# Mutating a minibinder against TsaE

The target was tRNA threonylcarbamoyladenosine biosynthesis protein TsaE from a Chloroflexota bacterium.

Target sequence: MTSTSVQETHALGARLGNIVQAGDVIALQGDLGAGKTNFVQGLARGLNIVEDVNSPTFILANEYYSGRLPLFHIDAYRVADAAEAEGFGLDDYLNGDGVTVIEWAERVRGALPRDVLWIEFAYVSENERQLLFTARRAHSLELLEGLKDSVASLSPQPSALSPDATSN

Starting minibinder: PRIESMSIRPPLDPELVEAARAALLGHPRVGPVVTGFEVDEAAGTVRIELEPPADLQDEVFDLLREVREDLDPEQIEISLLISVG

Here is the predicted structure of the unmutated complex.
Amino acid sequence: MTSTSVQETHALGARLGNIVQAGDVIALQGDLGAGKTNFVQGLARGLNIVEDVNSPTFILANEYYSGRLPLFHIDAYRVADAAEAEGFGLDDYLNGDGVTVIEWAERVRGALPRDVLWIEFAYVSENERQLLFTARRAHSLELLEGLKDSVASLSPQPSALSPDATSN
Amino acid sequence: PRIESMSIRPPLDPELVEAARAALLGHPRVGPVVTGFEVDEAAGTVRIELEPPADLQDEVFDLLREVREDLDPEQIEISLLISVG
Repeated sequence: MTSTSVQETHALGARLGNIVQAGDVIALQGDLGAGKTNFVQGLARGLNIVEDVNSPTFILANEYYSGRLPLFHIDAYRVADAAEAEGFGLDDYLNGDGVTVIEWAERVRGALPRDVLWIEFAYVSENERQLLFTARRAHSLELLEGLKDSVASLSPQPSALSPDATSN
Repeated sequence: PRIESMSIRPPLDPELVEAARAALLGHPRVGPVVTGFEVDEAAGTVRIELEPPADLQDEVFDLLREVREDLDPEQIEISLLISVG
């Protein structure tokens, strides 16, 4: 049985997987255990990828071809900087015909294009996480817009704007 | 030696920034969703923060696109905060 925060993180990933297009780049950063890999598992489900998705351990990327688009799942944890990432061929993924999702993306920030959907994961409590989505250009803003219906189906949001705003 | 040769972002146009602020924050349906409008004059950027109520409508994103067209797109960040759990 998975917690509500895990289920909702997975659902947001899955919604994004339904709408991403070839060439899209999704950059993930945040604390260990904050939900990055769970989000990627959702993304893969939304892409109809049938394999189990796990973070790469000793290689830069895992590649999945069974879904609607290729998924390039990159873990930059062991990458020193953007130059090293380019040496491992990061540009081939970014310019490829699939969707690139990068965990620990802050390590390779200088190698990323400008139109990237950036997602920062923050631990709040055992049963709560916060995801901060940041878009700078037109296509990443379109991805944000595509998530709006998923926001409406989440658990009630904390009292950021209006306490008790949600009810049955 | 001076570090004036370093690349910098163009300055924000203060009249356009204030027009964008007024359009977003003064809008009866969009304003409540906008929880931050942060101007960083040194960096030359505007960060617009959203925290959605349950009814996050297309009108919000239409207005954000208009704001981007009025300002340099390289100077705009849009952030959306979602809580899960």

All structures and binding effects described here, however plausible, were computed rather than measured.

## Trial 1: p.Ala54Glu/p.Val84Asp

With p.Ala54Glu/p.Val84Asp, the modelled interface deteriorated relative to the starting design, which remained the reference. Val84, in the binder's fourth strand, had rested against target Ser5, Glu8, Arg129 and Leu131. Aspartate lost Ser5 and Leu131 and placed a negative charge beside Glu8, a likely penalty. In the second helix, Glu54 also lost alanine's faint contact with target Ala152.

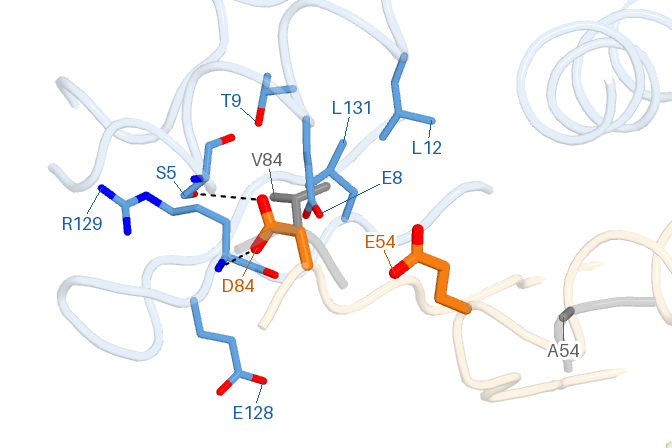
The p.Ala54Glu/p.Val84Asp mutations (old side chains gray, new orange), with target residues including Glu8, Arg129 and Leu131 in blue. In every panel, a dashed line is a polar contact in that particular model; the description keeps to bonds found in a majority of the models.

## Trial 2: p.Glu74Asp/p.Ile78Leu

The pair p.Glu74Asp/p.Ile78Leu improved the modelled interface and entered the reference. In the fourth strand, Leu78 preserved isoleucine's backbone hydrogen bond with target Ala135 and its packing against Leu141 and Leu144. Binder loop residue 74 exchanged a salt bridge with target Arg137 for a backbone hydrogen bond. Either conservative mutation may have refined the fit.

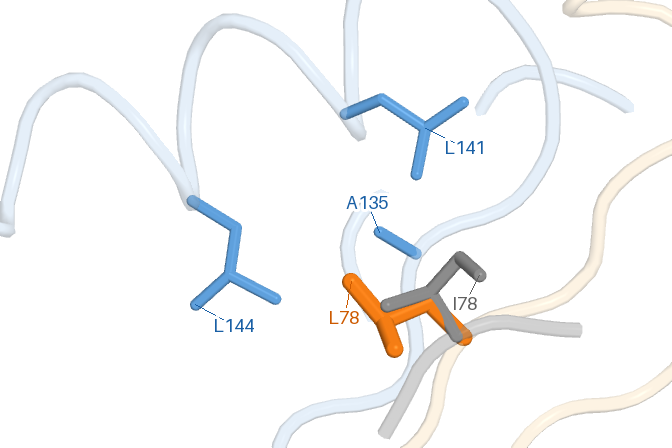
The p.Ile78Leu site beside target Ala135, Leu141 and Leu144.

## Trial 3: p.Val84Arg

After p.Val84Arg, the modelled interface deteriorated sharply, and the mutation was discarded. Arginine formed a salt bridge with target Glu8 but, like aspartate, lost Leu131. Since both charges fared poorly, compact nonpolar packing probably mattered more here than charge pairing.

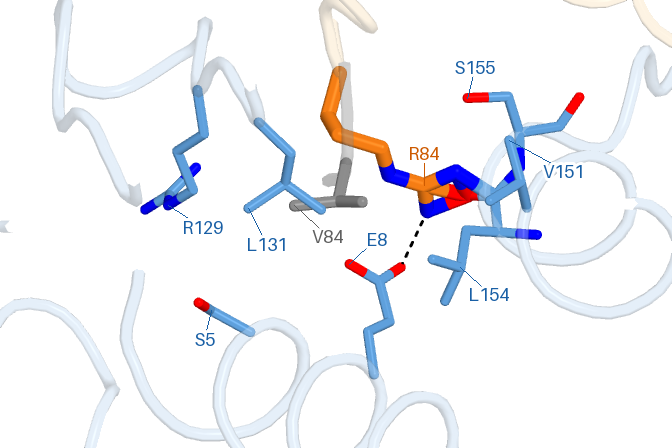
The p.Val84Arg site with target Glu8, Arg129, Leu131 and Leu154.

## Trial 4: p.Gln57Arg/p.Asp58Ser

Introducing p.Gln57Arg/p.Asp58Ser into the second helix improved the modelled interface, giving a new reference. Gln57 had touched target Val151, whereas arginine lay against Leu147 and Lys148. Ser58 only grazed target Lys148 but removed a negative charge near Asp149. New packing, reduced repulsion or both could have helped.

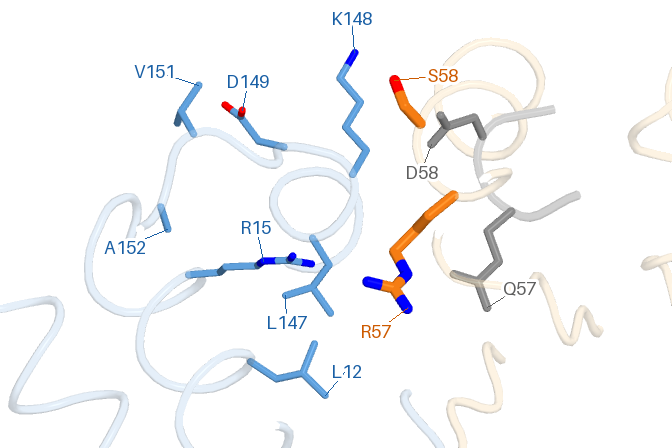
The p.Gln57Arg/p.Asp58Ser sites with target Leu147, Lys148, Asp149 and Val151.

## Trial 5: p.Phe37Tyr

With p.Phe37Tyr, the modelled interface improved, and the variant became the reference. Neither ring at this second-strand position made steady target contact, so the benefit had no direct explanation. The binder shifted, bringing its Ala54 against target Pro156 and letting its Arg57 hydrogen-bond to the backbone of target Val151.

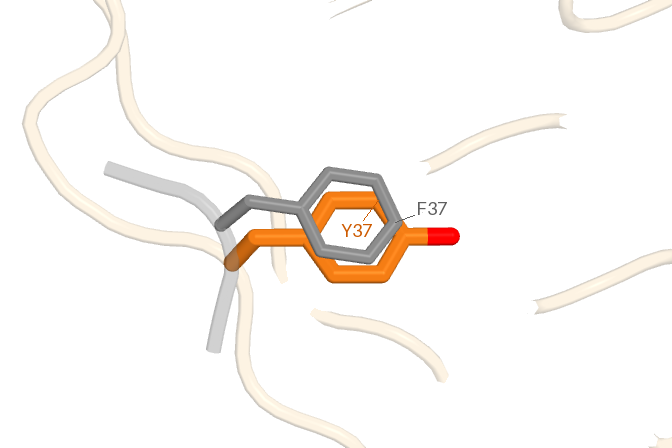
The p.Phe37Tyr site, with no target residue close enough to draw.

## Trial 6: p.Arg65Glu/p.Glu77Ser/p.Leu80Phe

Under p.Arg65Glu/p.Glu77Ser/p.Leu80Phe, the modelled interface deteriorated greatly, so the reference stood. Charge reversal at binder helix position 65 replaced a salt bridge to target Glu145 with likely repulsion, while Ser77 lost the bridge to target Arg136. In the fourth strand, Phe80 gained packing against target Leu144 and Lys148, apparently without compensating.

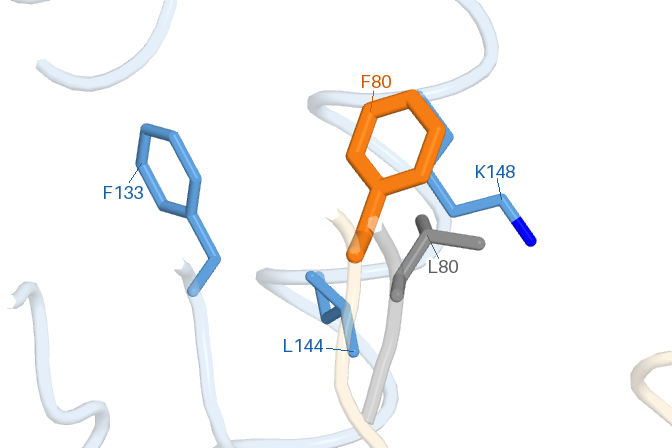
The p.Leu80Phe site with target Phe133, Leu144 and Lys148.

## Trial 7: p.Asp74Glu/p.Leu78Tyr

The combination p.Asp74Glu/p.Leu78Tyr made the modelled interface deteriorate markedly and was dropped. Glu74 formed salt bridges with target Arg114 and Arg137, but Tyr78 lost target Leu144 as the binder moved. A bulky, hydroxyl-bearing ring may suit this hydrophobic patch less than leucine or isoleucine, although it was not tested alone.

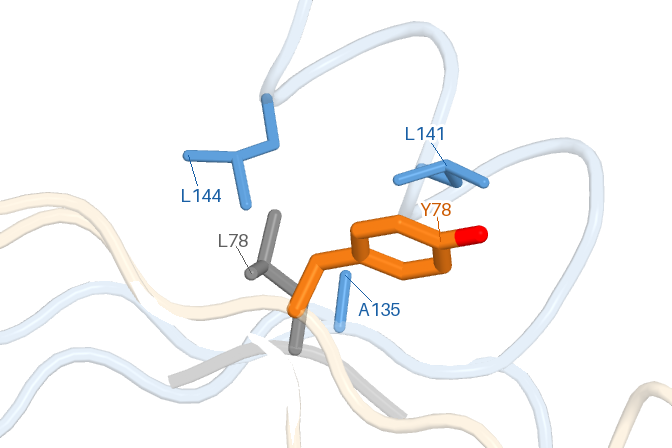
The p.Leu78Tyr site with target Ala135, Leu141 and Leu144.

## Trial 8: p.Arg9Glu/p.Leu80Ala

Following p.Arg9Glu/p.Leu80Ala, the modelled interface deteriorated severely, and neither mutation was kept. Replacing first-strand Arg9 removed a like charge near target Arg137. Ala80 retained the backbone bond with target Phe133 and touched Leu144. These contacts did not explain the loss, though the smaller side chain may have loosened the binder's own packing.

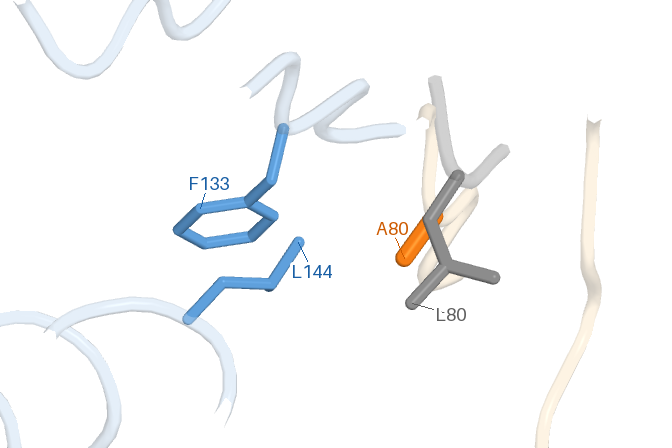
The p.Leu80Ala site beside target Phe133 and Leu144.

## Trial 9: p.Glu15Asp/p.Arg21Lys/p.Arg57Glu

With p.Glu15Asp/p.Arg21Lys/p.Arg57Glu, the modelled interface deteriorated, leaving the reference unchanged. Neither first-helix position had steady target contact before or after. Binder Arg57 had donated hydrogen bonds to the backbone of target Val151 and Leu154, which a glutamate side chain cannot do, making this mutation the likeliest contributor.

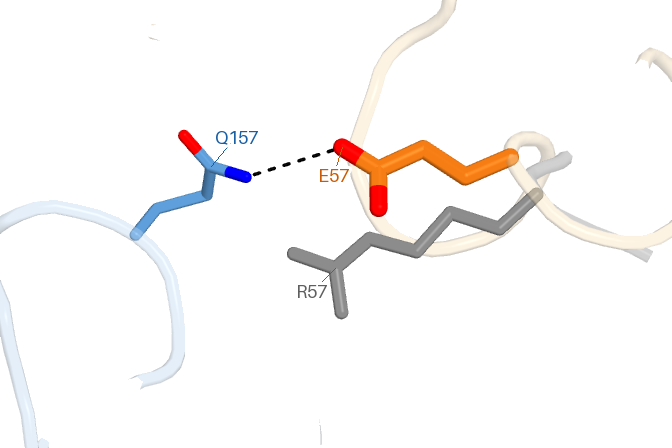
The p.Arg57Glu site near target Gln157, with the old binder laid onto the new pose.

## Trial 10: p.Arg57Glu/p.Leu78Gln

Pairing the mutations p.Arg57Glu/p.Leu78Gln caused a large deterioration of the modelled interface, and both were rejected. The variant could not be placed reliably on the target, so its contacts were unknown. Polar glutamine was plausibly a poor substitute where binder Leu78 had met target Leu141 and Leu144.

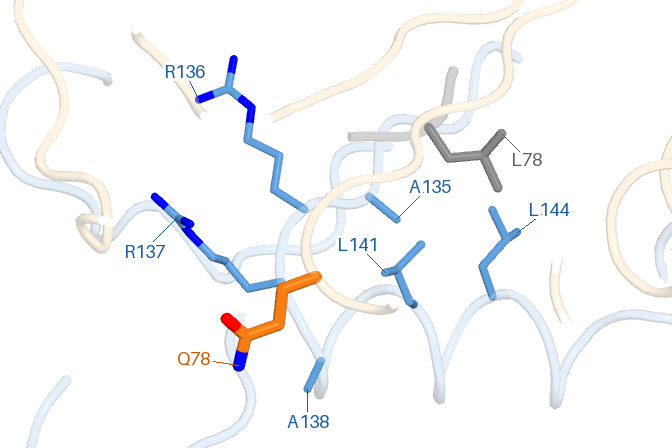
The p.Leu78Gln site with target Ala135, Leu141 and Leu144, with the variant laid onto the earlier design's pose.

## Trial 11: p.Arg9Val/p.Arg68Gln

The p.Arg9Val/p.Arg68Gln variant was set aside because its modelled interface deteriorated steeply. In the second helix, Arg68 had leaned on target Leu141, which the shorter glutamine scarcely reached. Binder Val9 made no steady contact. As in trial 8, removing the like charge near target Arg137 did not rescue the combination.

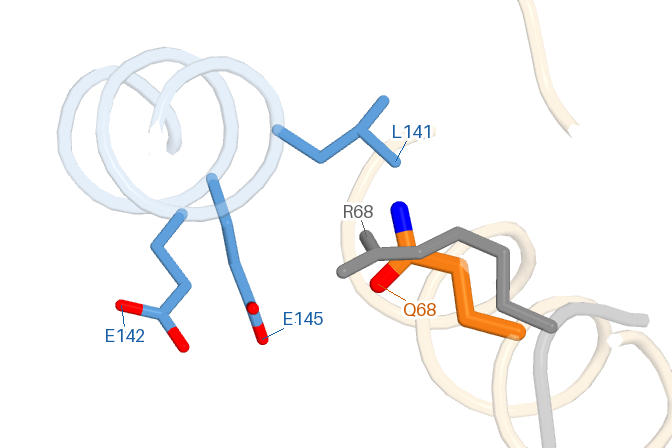
The p.Arg68Gln site with target Leu141, Glu142 and Glu145.

## Trial 12: p.Ala23Arg

On introducing p.Ala23Arg, the modelled interface deteriorated, and the reference was retained. Neither residue at this first-helix position engaged the target, leaving the cause unclear. The binder shifted, and its Arg57 lost contacts with target Val151 and Ala152.

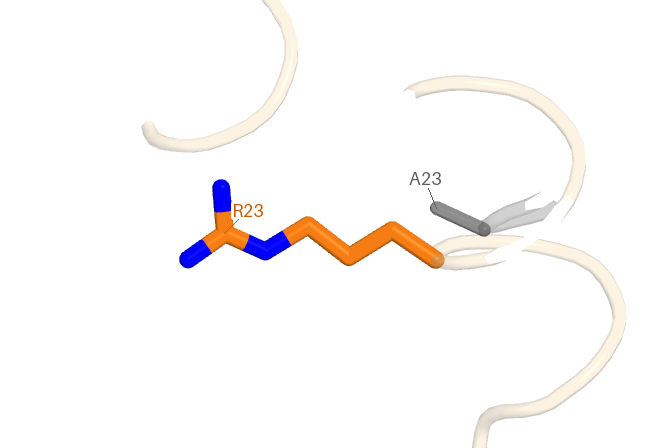
The p.Ala23Arg site, with no target residue within drawing range.

## Trial 13: p.Pro53Ser

The loop mutation p.Pro53Ser made the modelled interface deteriorate substantially and was not adopted. Neither residue touched the target steadily, yet the pose changed. Proline restricts backbone motion, so it may have helped position the binder's second helix.

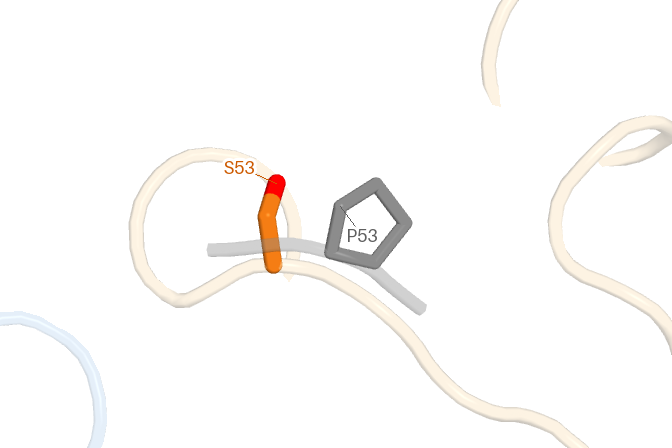
The p.Pro53Ser site, with no target residue near enough to show.

## Trial 14: p.Arg65Val/p.Gly85Val

With p.Arg65Val/p.Gly85Val, the modelled interface deteriorated heavily, and the reference held. Val65 lost the salt bridge to target Glu145, echoing trial 6. At the binder's C terminus, Val85 traded glycine's backbone bond with target Ser155 for glancing contacts. Either loss could have mattered.

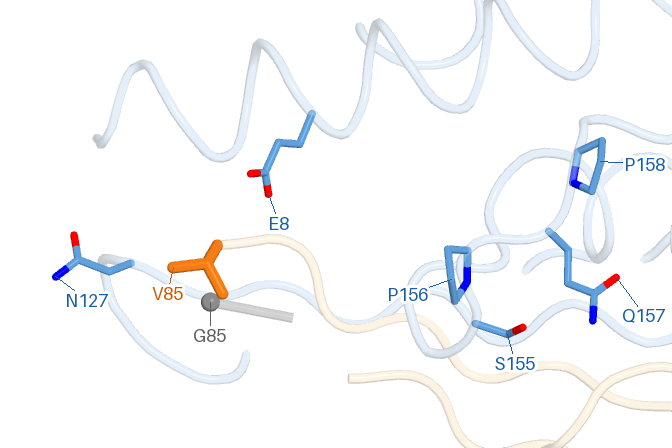
The p.Gly85Val site with target Glu8, Asn127 and Ser155 to Pro158.

## Trial 15: p.Arg68Tyr

After p.Arg68Tyr, the modelled interface deteriorated, so arginine stayed. Tyrosine lost the packing against target Leu141 and found no steady replacement. Together with the glutamine variant, this suggested that a long, flexible side chain reached that surface best.

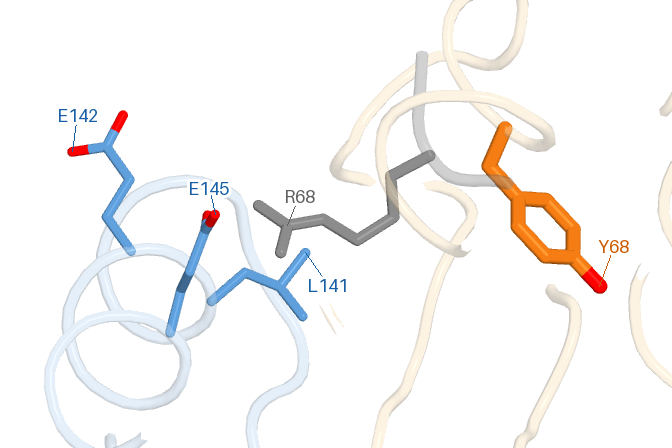
The p.Arg68Tyr site with target Leu141, Glu142 and Glu145.

## Trial 16: p.Pro10Val/p.Ala23Arg/p.Arg29Asn

Together, p.Pro10Val/p.Ala23Arg/p.Arg29Asn improved the modelled interface and were carried forward. None of these positions contacted the target steadily, but the pose shifted. Binder Pro1 met target Glu8 and Leu154, and binder Arg2 formed a salt bridge with target Glu128.

Because p.Ala23Arg alone had been unfavorable, the gain presumably depended on first-strand Val10, loop Asn29 or the combination. The bond from binder Arg57 to target Val151 also vanished here, suggesting that it was dispensable.

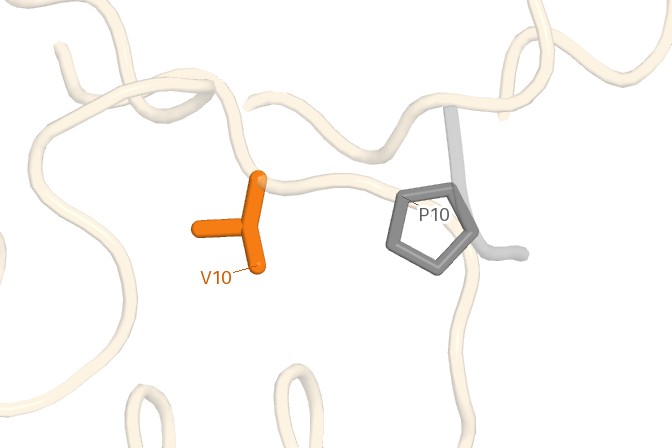
The p.Pro10Val site, with the old binder laid onto the new pose and no target residue close enough to draw.

## What the predictions favored

The trial 16 design was the best overall, with a confidently modelled interface that was greatly improved over the start. It carried p.Pro10Val/p.Ala23Arg/p.Arg29Asn/p.Phe37Tyr/p.Gln57Arg/p.Asp58Ser/p.Glu74Asp/p.Ile78Leu.

Final minibinder: PRIESMSIRVPLDPELVEAARARLLGHPNVGPVVTGYEVDEAAGTVRIELEPPADLRSEVFDLLREVREDLDPDQIELSLLISVG

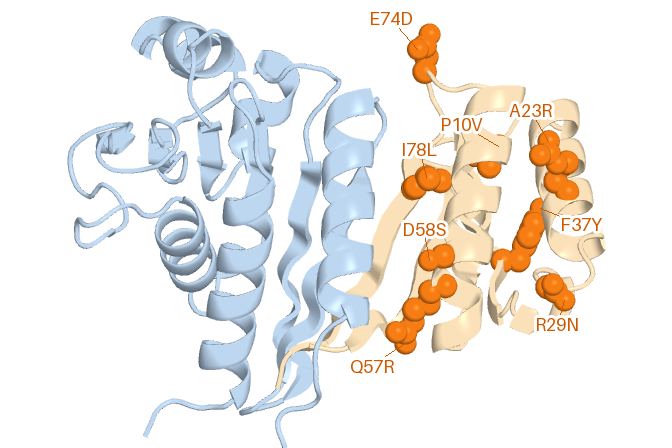
The final complex, with the target pale blue, the binder pale orange and side chains that differ from the start as orange spheres.

The predictions favored a binder whose fourth strand paired with the target, through backbone bonds from positions 78, 80, 82 and 84 to target Ala135, Phe133, Leu131 and Arg129. Aliphatic side chains suited these positions: leucine at 78 and 80, isoleucine at 82 and valine at 84. From the second helix, Phe61 covered target Leu144, and the long Arg68 reached target Leu141.

Around this core, the favored design paired binder Arg65, Glu77, Asp74 and Arg2 with target Glu145, Arg136, Arg137 and Glu128, respectively, and kept a small neutral residue at 58. Positions without steady contacts also counted, with tyrosine preferred at 37 and proline at 53.

The predictions argued against charge at binder position 84 and tyrosine at 68. Less certainly, because the mutations came in combinations, they disfavored tyrosine or glutamine at 78, alanine or phenylalanine at 80, glutamate at 57, and replacing Arg9 or Arg65.